# Mutating an antibody Fv against a DUF982 protein

The target is a DUF982 domain-containing protein from an Alphaproteobacteria bacterium, and the sequence here may cover just one domain. The site spans two helices, the loop leading into one of them, and the C-terminal tail.

Target: MAIRVLLHGDVWFAPEDIAVLTAAFELALHKLELADRQDPLVVALAKFIIELAKAGERDPDKLCEGALKILRKSQLKL

Starting Fv: VH: QVQLLQGGAGLLKPSETLSLTCAVYGGSVSDYGWSWIRQPPGKGLEWIGEIDQDGNTNYNPSLESRISISVDTSKNQVFLRVRFVTAADTAVYFCSGAGYDRKKGTAINIWGQGTMVTVSS VL: DIVMTQSPLSLPVTPGEPASISCRSSQSLLSEIYALLLVWYLQKPGQAPHLLIYLGSSRASGVPGRFSGSGSGTDFTLKISRVEVEDVGVYYCMQSTLTPNTFGQGTKLEIK

In silico complex, binder last:
Amino acid sequence: MAIRVLLHGDVWFAPEDIAVLTAAFELALHKLELADRQDPLVVALAKFIIELAKAGERDPDKLCEGALKILRKSQLKL
Amino acid sequence: QVQLLQGGAGLLKPSETLSLTCAVYGGSVSDYGWSWIRQPPGKGLEWIGEIDQDGNTNYNPSLESRISISVDTSKNQVFLRVRFVTAADTAVYFCSGAGYDRKKGTAINIWGQGTMVTVSS
Amino acid sequence: DIVMTQSPLSLPVTPGEPASISCRSSQSLLSEIYALLLVWYLQKPGQAPHLLIYLGSSRASGVPGRFSGSGSGTDFTLKISRVEVEDVGVYYCMQSTLTPNTFGQGTKLEIK
């Protein structure tokens, strides 16, 4: 699932912002070694990244690290 | 299948130190994040704190000055210490492990059966 | 601390009927994140708790399909579409967005 699917109809992000979100998402998937795009965890990662970007973050490394920190707080402890 | 065996003294006097262990069987203590949760008799659950896979701890601020959580990888065990206990610390204490099974795409959540701790006066 | 308020605290149900348990947080911070970090546990009589729902609506291993979780903002719901006798126990929601992690007070589900 591409992160763009979750953003359809959302006017918060310009095309260059969507590229940043996609880069952060792919980096997070790589670091967690997640291949199944239908895994609920993958959907959650995309949503974490989107919410962090709505709060103003535009650095793909910071978006990725922020999403990973949220997962560490979850009961999944990744 | 990972299993947890809890140990430690269950009867204490006020001001003593509570020391509890959680031994991990069928897996490695290093693969999970660990939490301690307690439940006073007939009451709800209270989160005590946690230690992650990197050894970082987070404690309930209400207990922070009196508690420590640690892991011993050589013994494959998780520990809880609570100093200066009072009657308010009387509860069942649970250890809980959390992780993720990437192959199945599911959460891993493991609980010990609990250790009843009574603080007398 | 974030206070999690459950309702009802006691829930007598006839087997075969639906049940619904509410959990409300005292504050909303990044509401999509709260929805995904809100989990549900069941503590059956005489047992340790076990995980029912994580990541908003994902069922833990071995949890029957009759259980579903939903919610956003400050309001979260666990539903059981058709209660069975084995579902008795105390249900807890828990948030882990802000330290300390906090549980709701518990909802005791009983067969009437």

All structures and binding effects here are computed, and none is measured. HC and LC mark the binder's heavy and light chains, each numbered sequentially, while unprefixed residues belong to the target. Each mutant is compared with the reference, the best design so far, which is initially the starting Fv.

## HC Gly99Trp with LC Ser58Val, Ser96Asn and Thr97Tyr

Predicted affinity is much lower for this mutant. LC Asn96 adds a hydrogen bond to the Ser74 backbone, but LC Tyr97 loses the backbone bond to Lys73, and HC Trp99 only grazes the tail. Lys77 also loses its salt bridge with HC Glu50. Crowding is plausible, though no single mutation can be blamed.

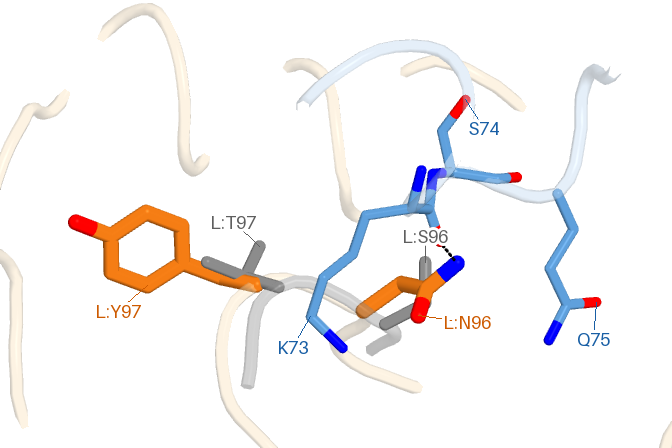
LC Ser96Asn and Thr97Tyr beside Lys73, Ser74 and Gln75, with old side chains gray, new ones orange and target residues blue. Each close-up shows one of several predicted models, with close polar atoms joined by dashes; the text goes by what most predictions agree on, which may be fewer bonds.

## LC Asn101Ser

Computed binding goes down with LC Asn101Ser. The asparagine in CDR-L3 only brushes Gln75, and the shorter serine makes no lasting contact. Even that marginal reach toward the tail may matter.

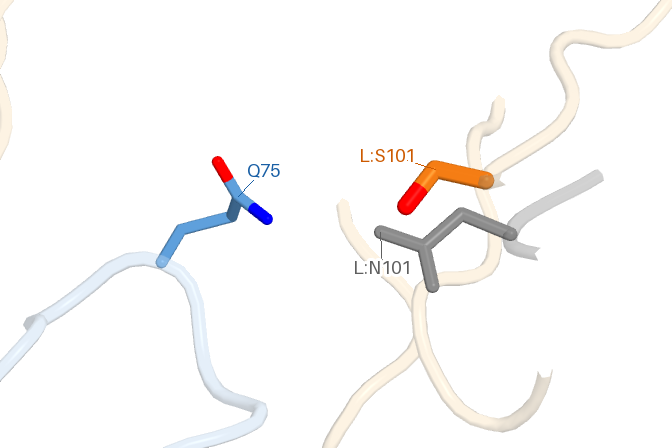
LC Asn101Ser near Gln75.

## LC Leu36Val and Ser96Gly

This pair is predicted to be damaging. LC Val36 still rests against Ala44, Lys47 and Phe48, but the hydrogen bonds from LC positions 96 and 97 to Lys73 disappear. A flexible glycine may loosen CDR-L3, although the smaller valine could contribute.

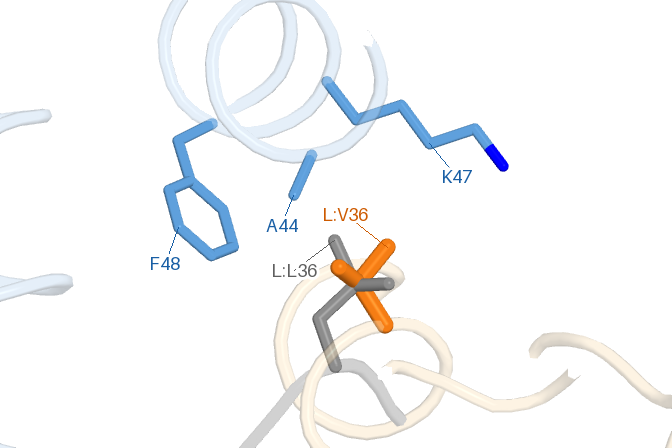
LC Leu36Val with Ala44, Lys47 and Phe48.

## HC Gly33Ile, Gln53Glu and Gly99Ala with LC Ser96Thr

The modelled interface improves, and this mutant becomes the reference. Where glycines hardly reached the tail, HC Ile33 now lies against Gln75 and Lys77, and HC Ala99 against Lys77. LC Thr96 keeps the bond to the Lys73 backbone.

HC Glu53 gives up a hydrogen bond to Lys77, and HC Glu50 trades its Lys77 salt bridge for a bond to Gln75, while HC Tyr100 gains a backbone bond to Lys77. A snugger fit around the tail may outweigh the losses, but the mutations share the credit.

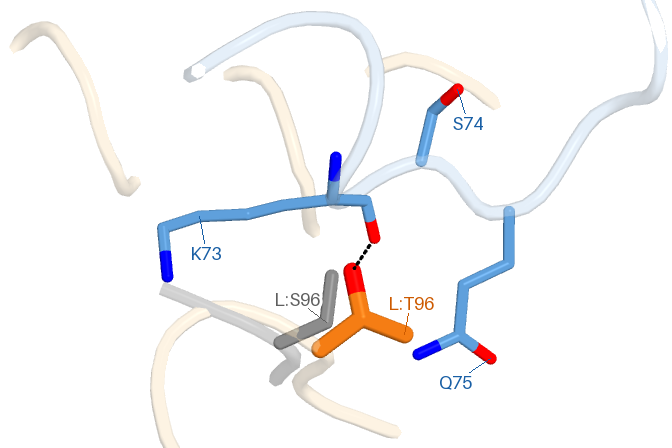
LC Ser96Thr alongside Lys73, Ser74 and Gln75.

## HC Glu53Asp and Tyr100Val with LC Tyr34Glu and Thr97Ser

Predicted affinity is lower, despite new salt bridges from HC Asp53 to Lys77 and LC Glu34 to Lys73. In CDR-H3, HC Val100 keeps contact with Leu41 and Leu76 but cannot replace the tyrosine's hydrogen bond to Asp39. That loss is a likely cause, though it is not isolated here.

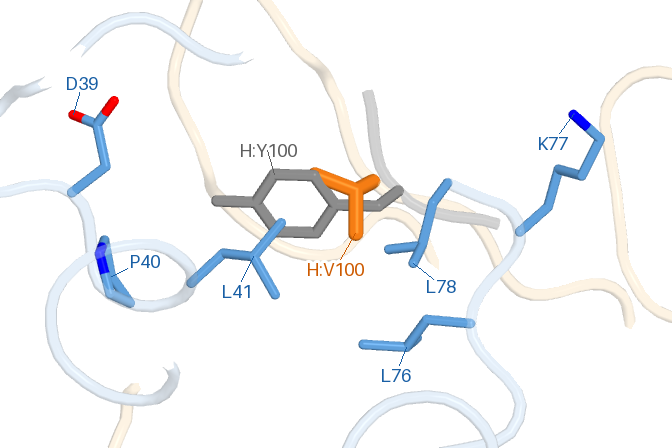
HC Tyr100Val among Asp39, Leu41, Leu76 and Leu78.

## HC Ile33Tyr and Tyr100Trp with LC Ser58Asp and Asn101Pro

Here the modelled interface deteriorates sharply. HC Trp100 sits against Pro40 and Leu41, without the bonds to Asp39 and the Lys77 backbone. HC Tyr33 shifts from Lys77 to Leu76, and LC Pro101 drops the bond that asparagine makes to Gln75 in the reference. Any of these could contribute.

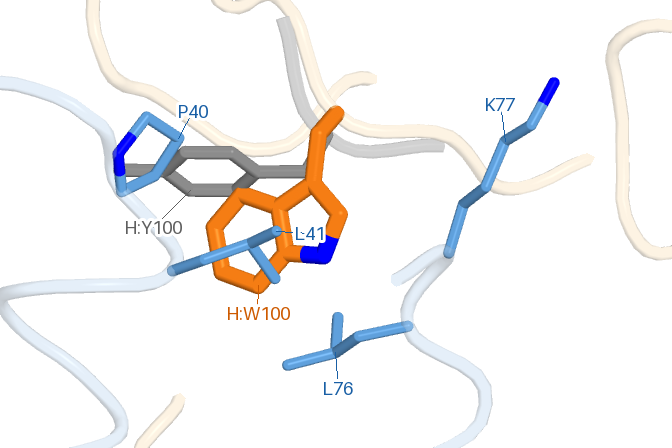
HC Tyr100Trp near Pro40, Leu41, Leu76 and Lys77, with the old binder laid onto the new pose.

## HC Ser30Trp, Asp31Glu, Ala99Leu and Tyr100His

These mutations are predicted to be tolerated, so the reference stays. HC positions 30 and 31 remain peripheral, and HC Leu99 touches Lys77 as alanine does. HC His100 loses contact with Leu76 but retains the bonds to Asp39 and Lys77, suggesting that a polar ring can stand in for tyrosine.

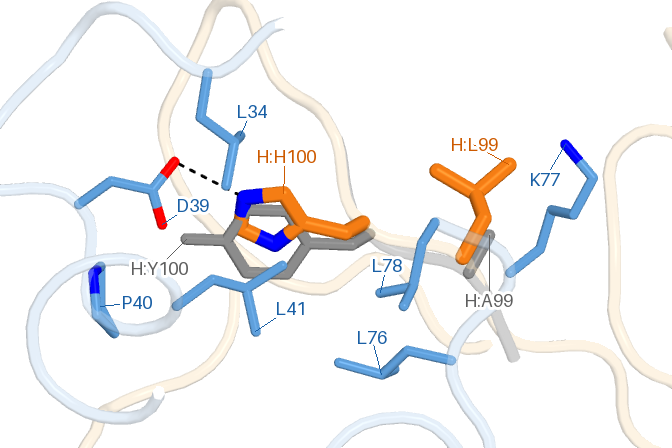
HC Tyr100His and Ala99Leu with Asp39, Leu41, Leu76 and Lys77.

## LC Thr97Ala

LC Thr97Ala leaves computed binding about level and is not kept. This position bonds to Lys73 through its backbone, which alanine supplies equally well.

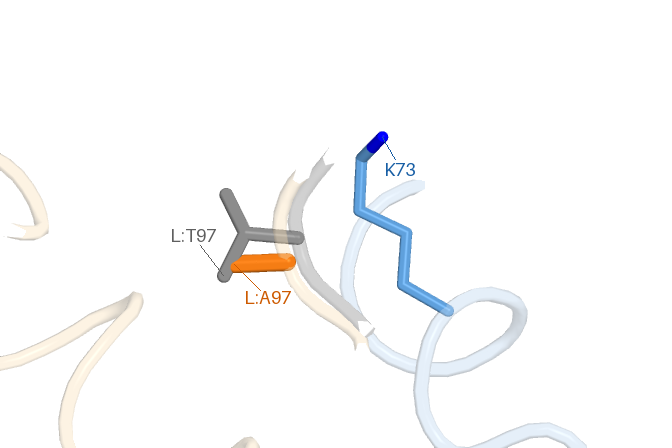
LC Thr97Ala next to Lys73.

## HC Gly105Lys

HC Gly105Lys is predicted to be advantageous and enters the reference. Glycine merely skims Asp39 and Pro40, whereas lysine lies along Asp36 and Asp39 and forms a salt bridge with Asp36. A long, positive side chain appears well suited to this acidic loop.

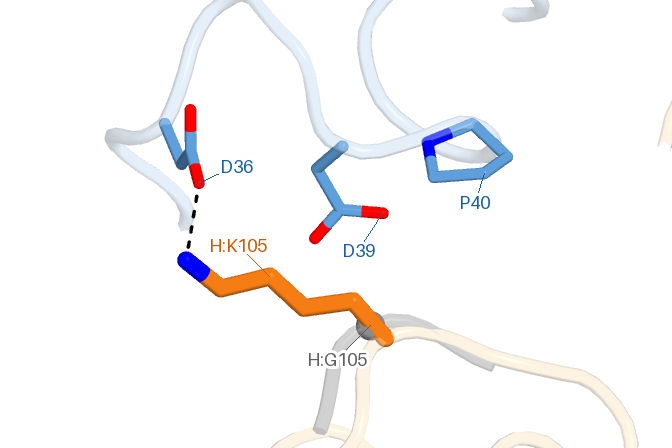
HC Gly105Lys with Asp36, Asp39 and Pro40.

## LC Leu55Val

With LC Leu55Val, predicted affinity is lower. Either side chain in CDR-L2 meets Ala44, while Phe48 swaps LC Leu37 for LC Ile33 as a partner. Valine may fill the space less well, but the contacts give no clear explanation.

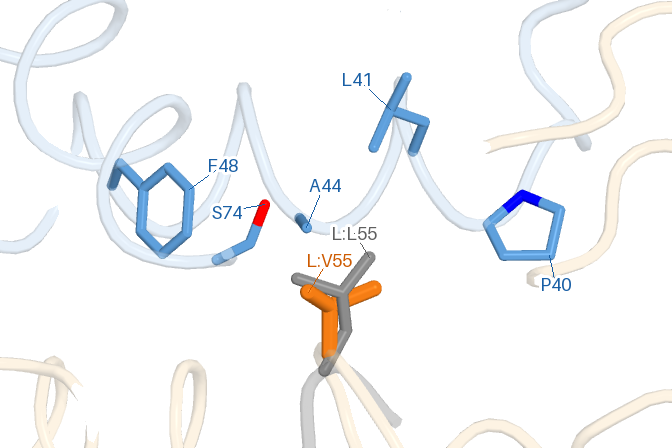
LC Leu55Val near Pro40, Leu41, Ala44 and Phe48.

## HC Ala98Leu

HC Ala98Leu is predicted to be neutral and is not adopted. Leucine preserves the backbone bond to Lys77 and adds packing against Gln75 and Leu76. HC Ala99, HC Ala107 and LC Thr96 lose tail contacts, however, so the changes may cancel.

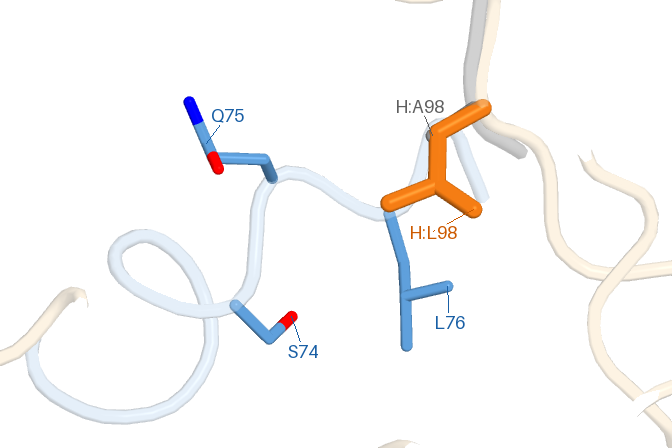
HC Ala98Leu beside Ser74, Gln75 and Leu76.

## HC Tyr100Leu

Computed binding goes down steeply with HC Tyr100Leu alone. Leucine keeps contact with Leu41 and Leu76 and the backbone bond to Lys77, but lets go of Asp39. LC Leu37 and LC Leu55 also lose helix contacts. Together with the valine, tryptophan and histidine mutants, this suggests that hydrophobic bulk cannot replace the Asp39 hydrogen bond.

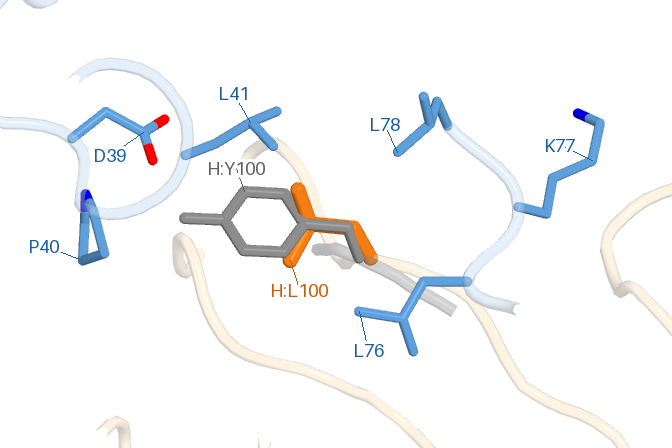
HC Tyr100Leu among Asp39, Leu41, Leu76 and Lys77.

## HC Asp52Ile and Ala98Gly with LC Glu32Phe and Thr96Phe

The modelled interface deteriorates. LC Phe96 leans on Lys73 and Ser74 but lacks threonine's hydrogen bond to the Lys73 backbone. HC Ile52 loses a faint contact with Arg72. LC Phe32 removes a like-charge pairing with Glu51, but also most of the packing there. The individual costs cannot be separated.

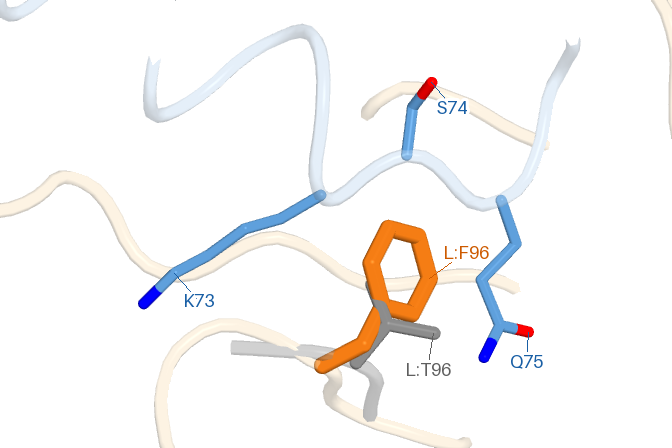
LC Thr96Phe with Lys73, Ser74 and Gln75.

## HC Tyr100Leu with LC Glu32Lys

Predicted affinity is far lower. HC Leu100 again forfeits the Asp39 bond, which may be explanation enough. LC Lys32 touches Glu51 without forming a salt bridge and lands near the positive Lys54, exchanging one like-charge neighbour for another.

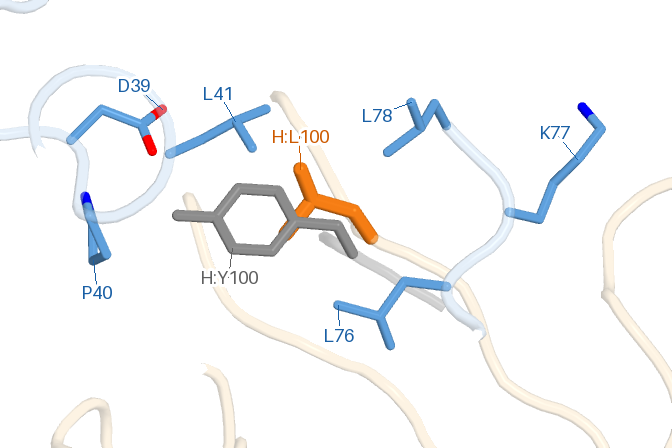
HC Tyr100Leu with Asp39, Leu41, Leu76 and Lys77.

## HC Arg102Leu with LC Glu32Gly, Leu37Val and Leu55Asn

This combination is predicted to be damaging, and the Fv adopts a different pose. HC Leu102 replaces arginine's bond to the Leu32 backbone with packing on Leu32, Leu41, Leu71 and Arg72. LC Gly32 leaves Glu51, while LC Val37 and LC Asn55 move from the helices to the tail. With so much shifting, no one cause stands out.

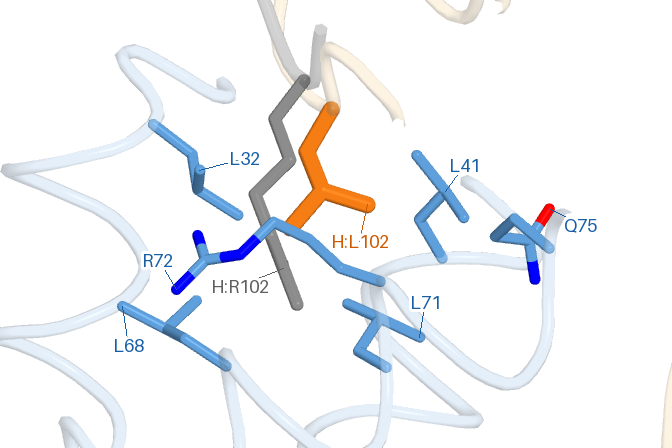
HC Arg102Leu near Leu32, Leu41, Leu71 and Arg72, with the old binder laid onto the new pose.

## HC Ala98Leu with LC Tyr34Pro

Computed binding goes up, making this mutant the reference. HC Leu98 again nestles against Gln75 and Leu76. Since it is neutral alone, the proline appears to make the difference, at least in this pairing.

Neither tyrosine nor proline at LC position 34 holds a steady target contact. Nearby, LC Glu32 gains a backbone bond to Glu51 and LC Ile33 reaches Phe48, so proline may help by shaping CDR-L1.

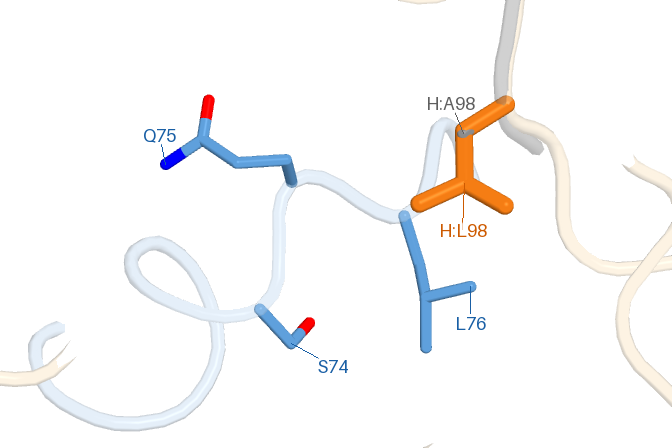
HC Ala98Leu alongside Ser74, Gln75 and Leu76.

## LC Ser31Thr

LC Ser31Thr leaves predicted affinity essentially unchanged, so the reference stands. Threonine hydrogen-bonds to Glu51, which serine only brushes. The contacts do not explain why this brings no gain.

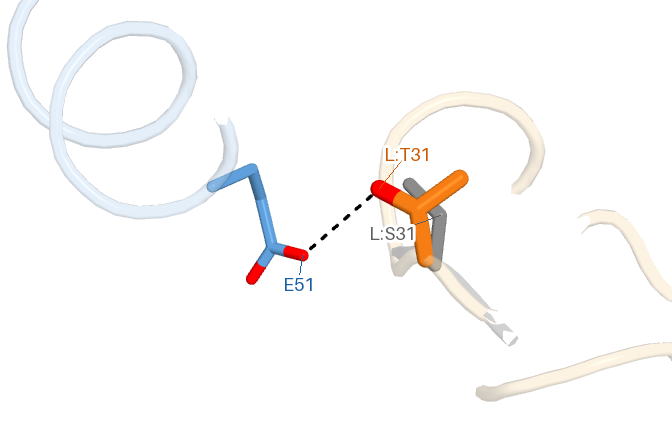
LC Ser31Thr beside Glu51.

## The final design and what the target wants

The best design carries HC Gly33Ile, Gln53Glu, Ala98Leu, Gly99Ala and Gly105Lys, plus LC Tyr34Pro and Ser96Thr. Its predicted binding is far better than the starting Fv's, and its interface is modelled with confidence.

Final Fv: VH: QVQLLQGGAGLLKPSETLSLTCAVYGGSVSDYIWSWIRQPPGKGLEWIGEIDEDGNTNYNPSLESRISISVDTSKNQVFLRVRFVTAADTAVYFCSGLAYDRKKKTAINIWGQGTMVTVSS VL: DIVMTQSPLSLPVTPGEPASISCRSSQSLLSEIPALLLVWYLQKPGQAPHLLIYLGSSRASGVPGRFSGSGSGTDFTLKISRVEVEDVGVYYCMQTTLTPNTFGQGTKLEIK

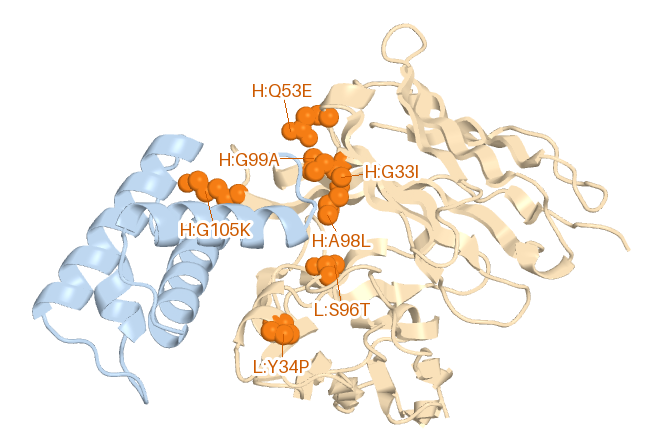
The final complex, with the target pale blue, the binder pale orange and side chains that differ from the start as orange spheres.

At the acidic loop, the predictions favor a polar ring at HC position 100 that bonds to Asp39, preferably tyrosine, and lysine at HC position 105 for Asp36. Around the Gln75–Lys77 tail, they favor aliphatic side chains at HC positions 33, 98 and 99, along with backbone hydrogen bonding to Lys77.

On the helices, the favored design keeps LC Ile33, Leu36, Leu37 and Leu55 across Ala44, Phe48 and Ile70, with LC Pro34 possibly supporting CDR-L1. A small hydroxyl side chain at LC position 96 suits the Lys73 backbone, and LC Asn101 is worth retaining.

The predictions argue most clearly against leucine at HC position 100 and against shortening LC Leu55 or LC Asn101. Bulky aromatics in CDR-L3 look risky, though they appear only in combinations, and extra salt bridges do not guarantee higher predicted affinity.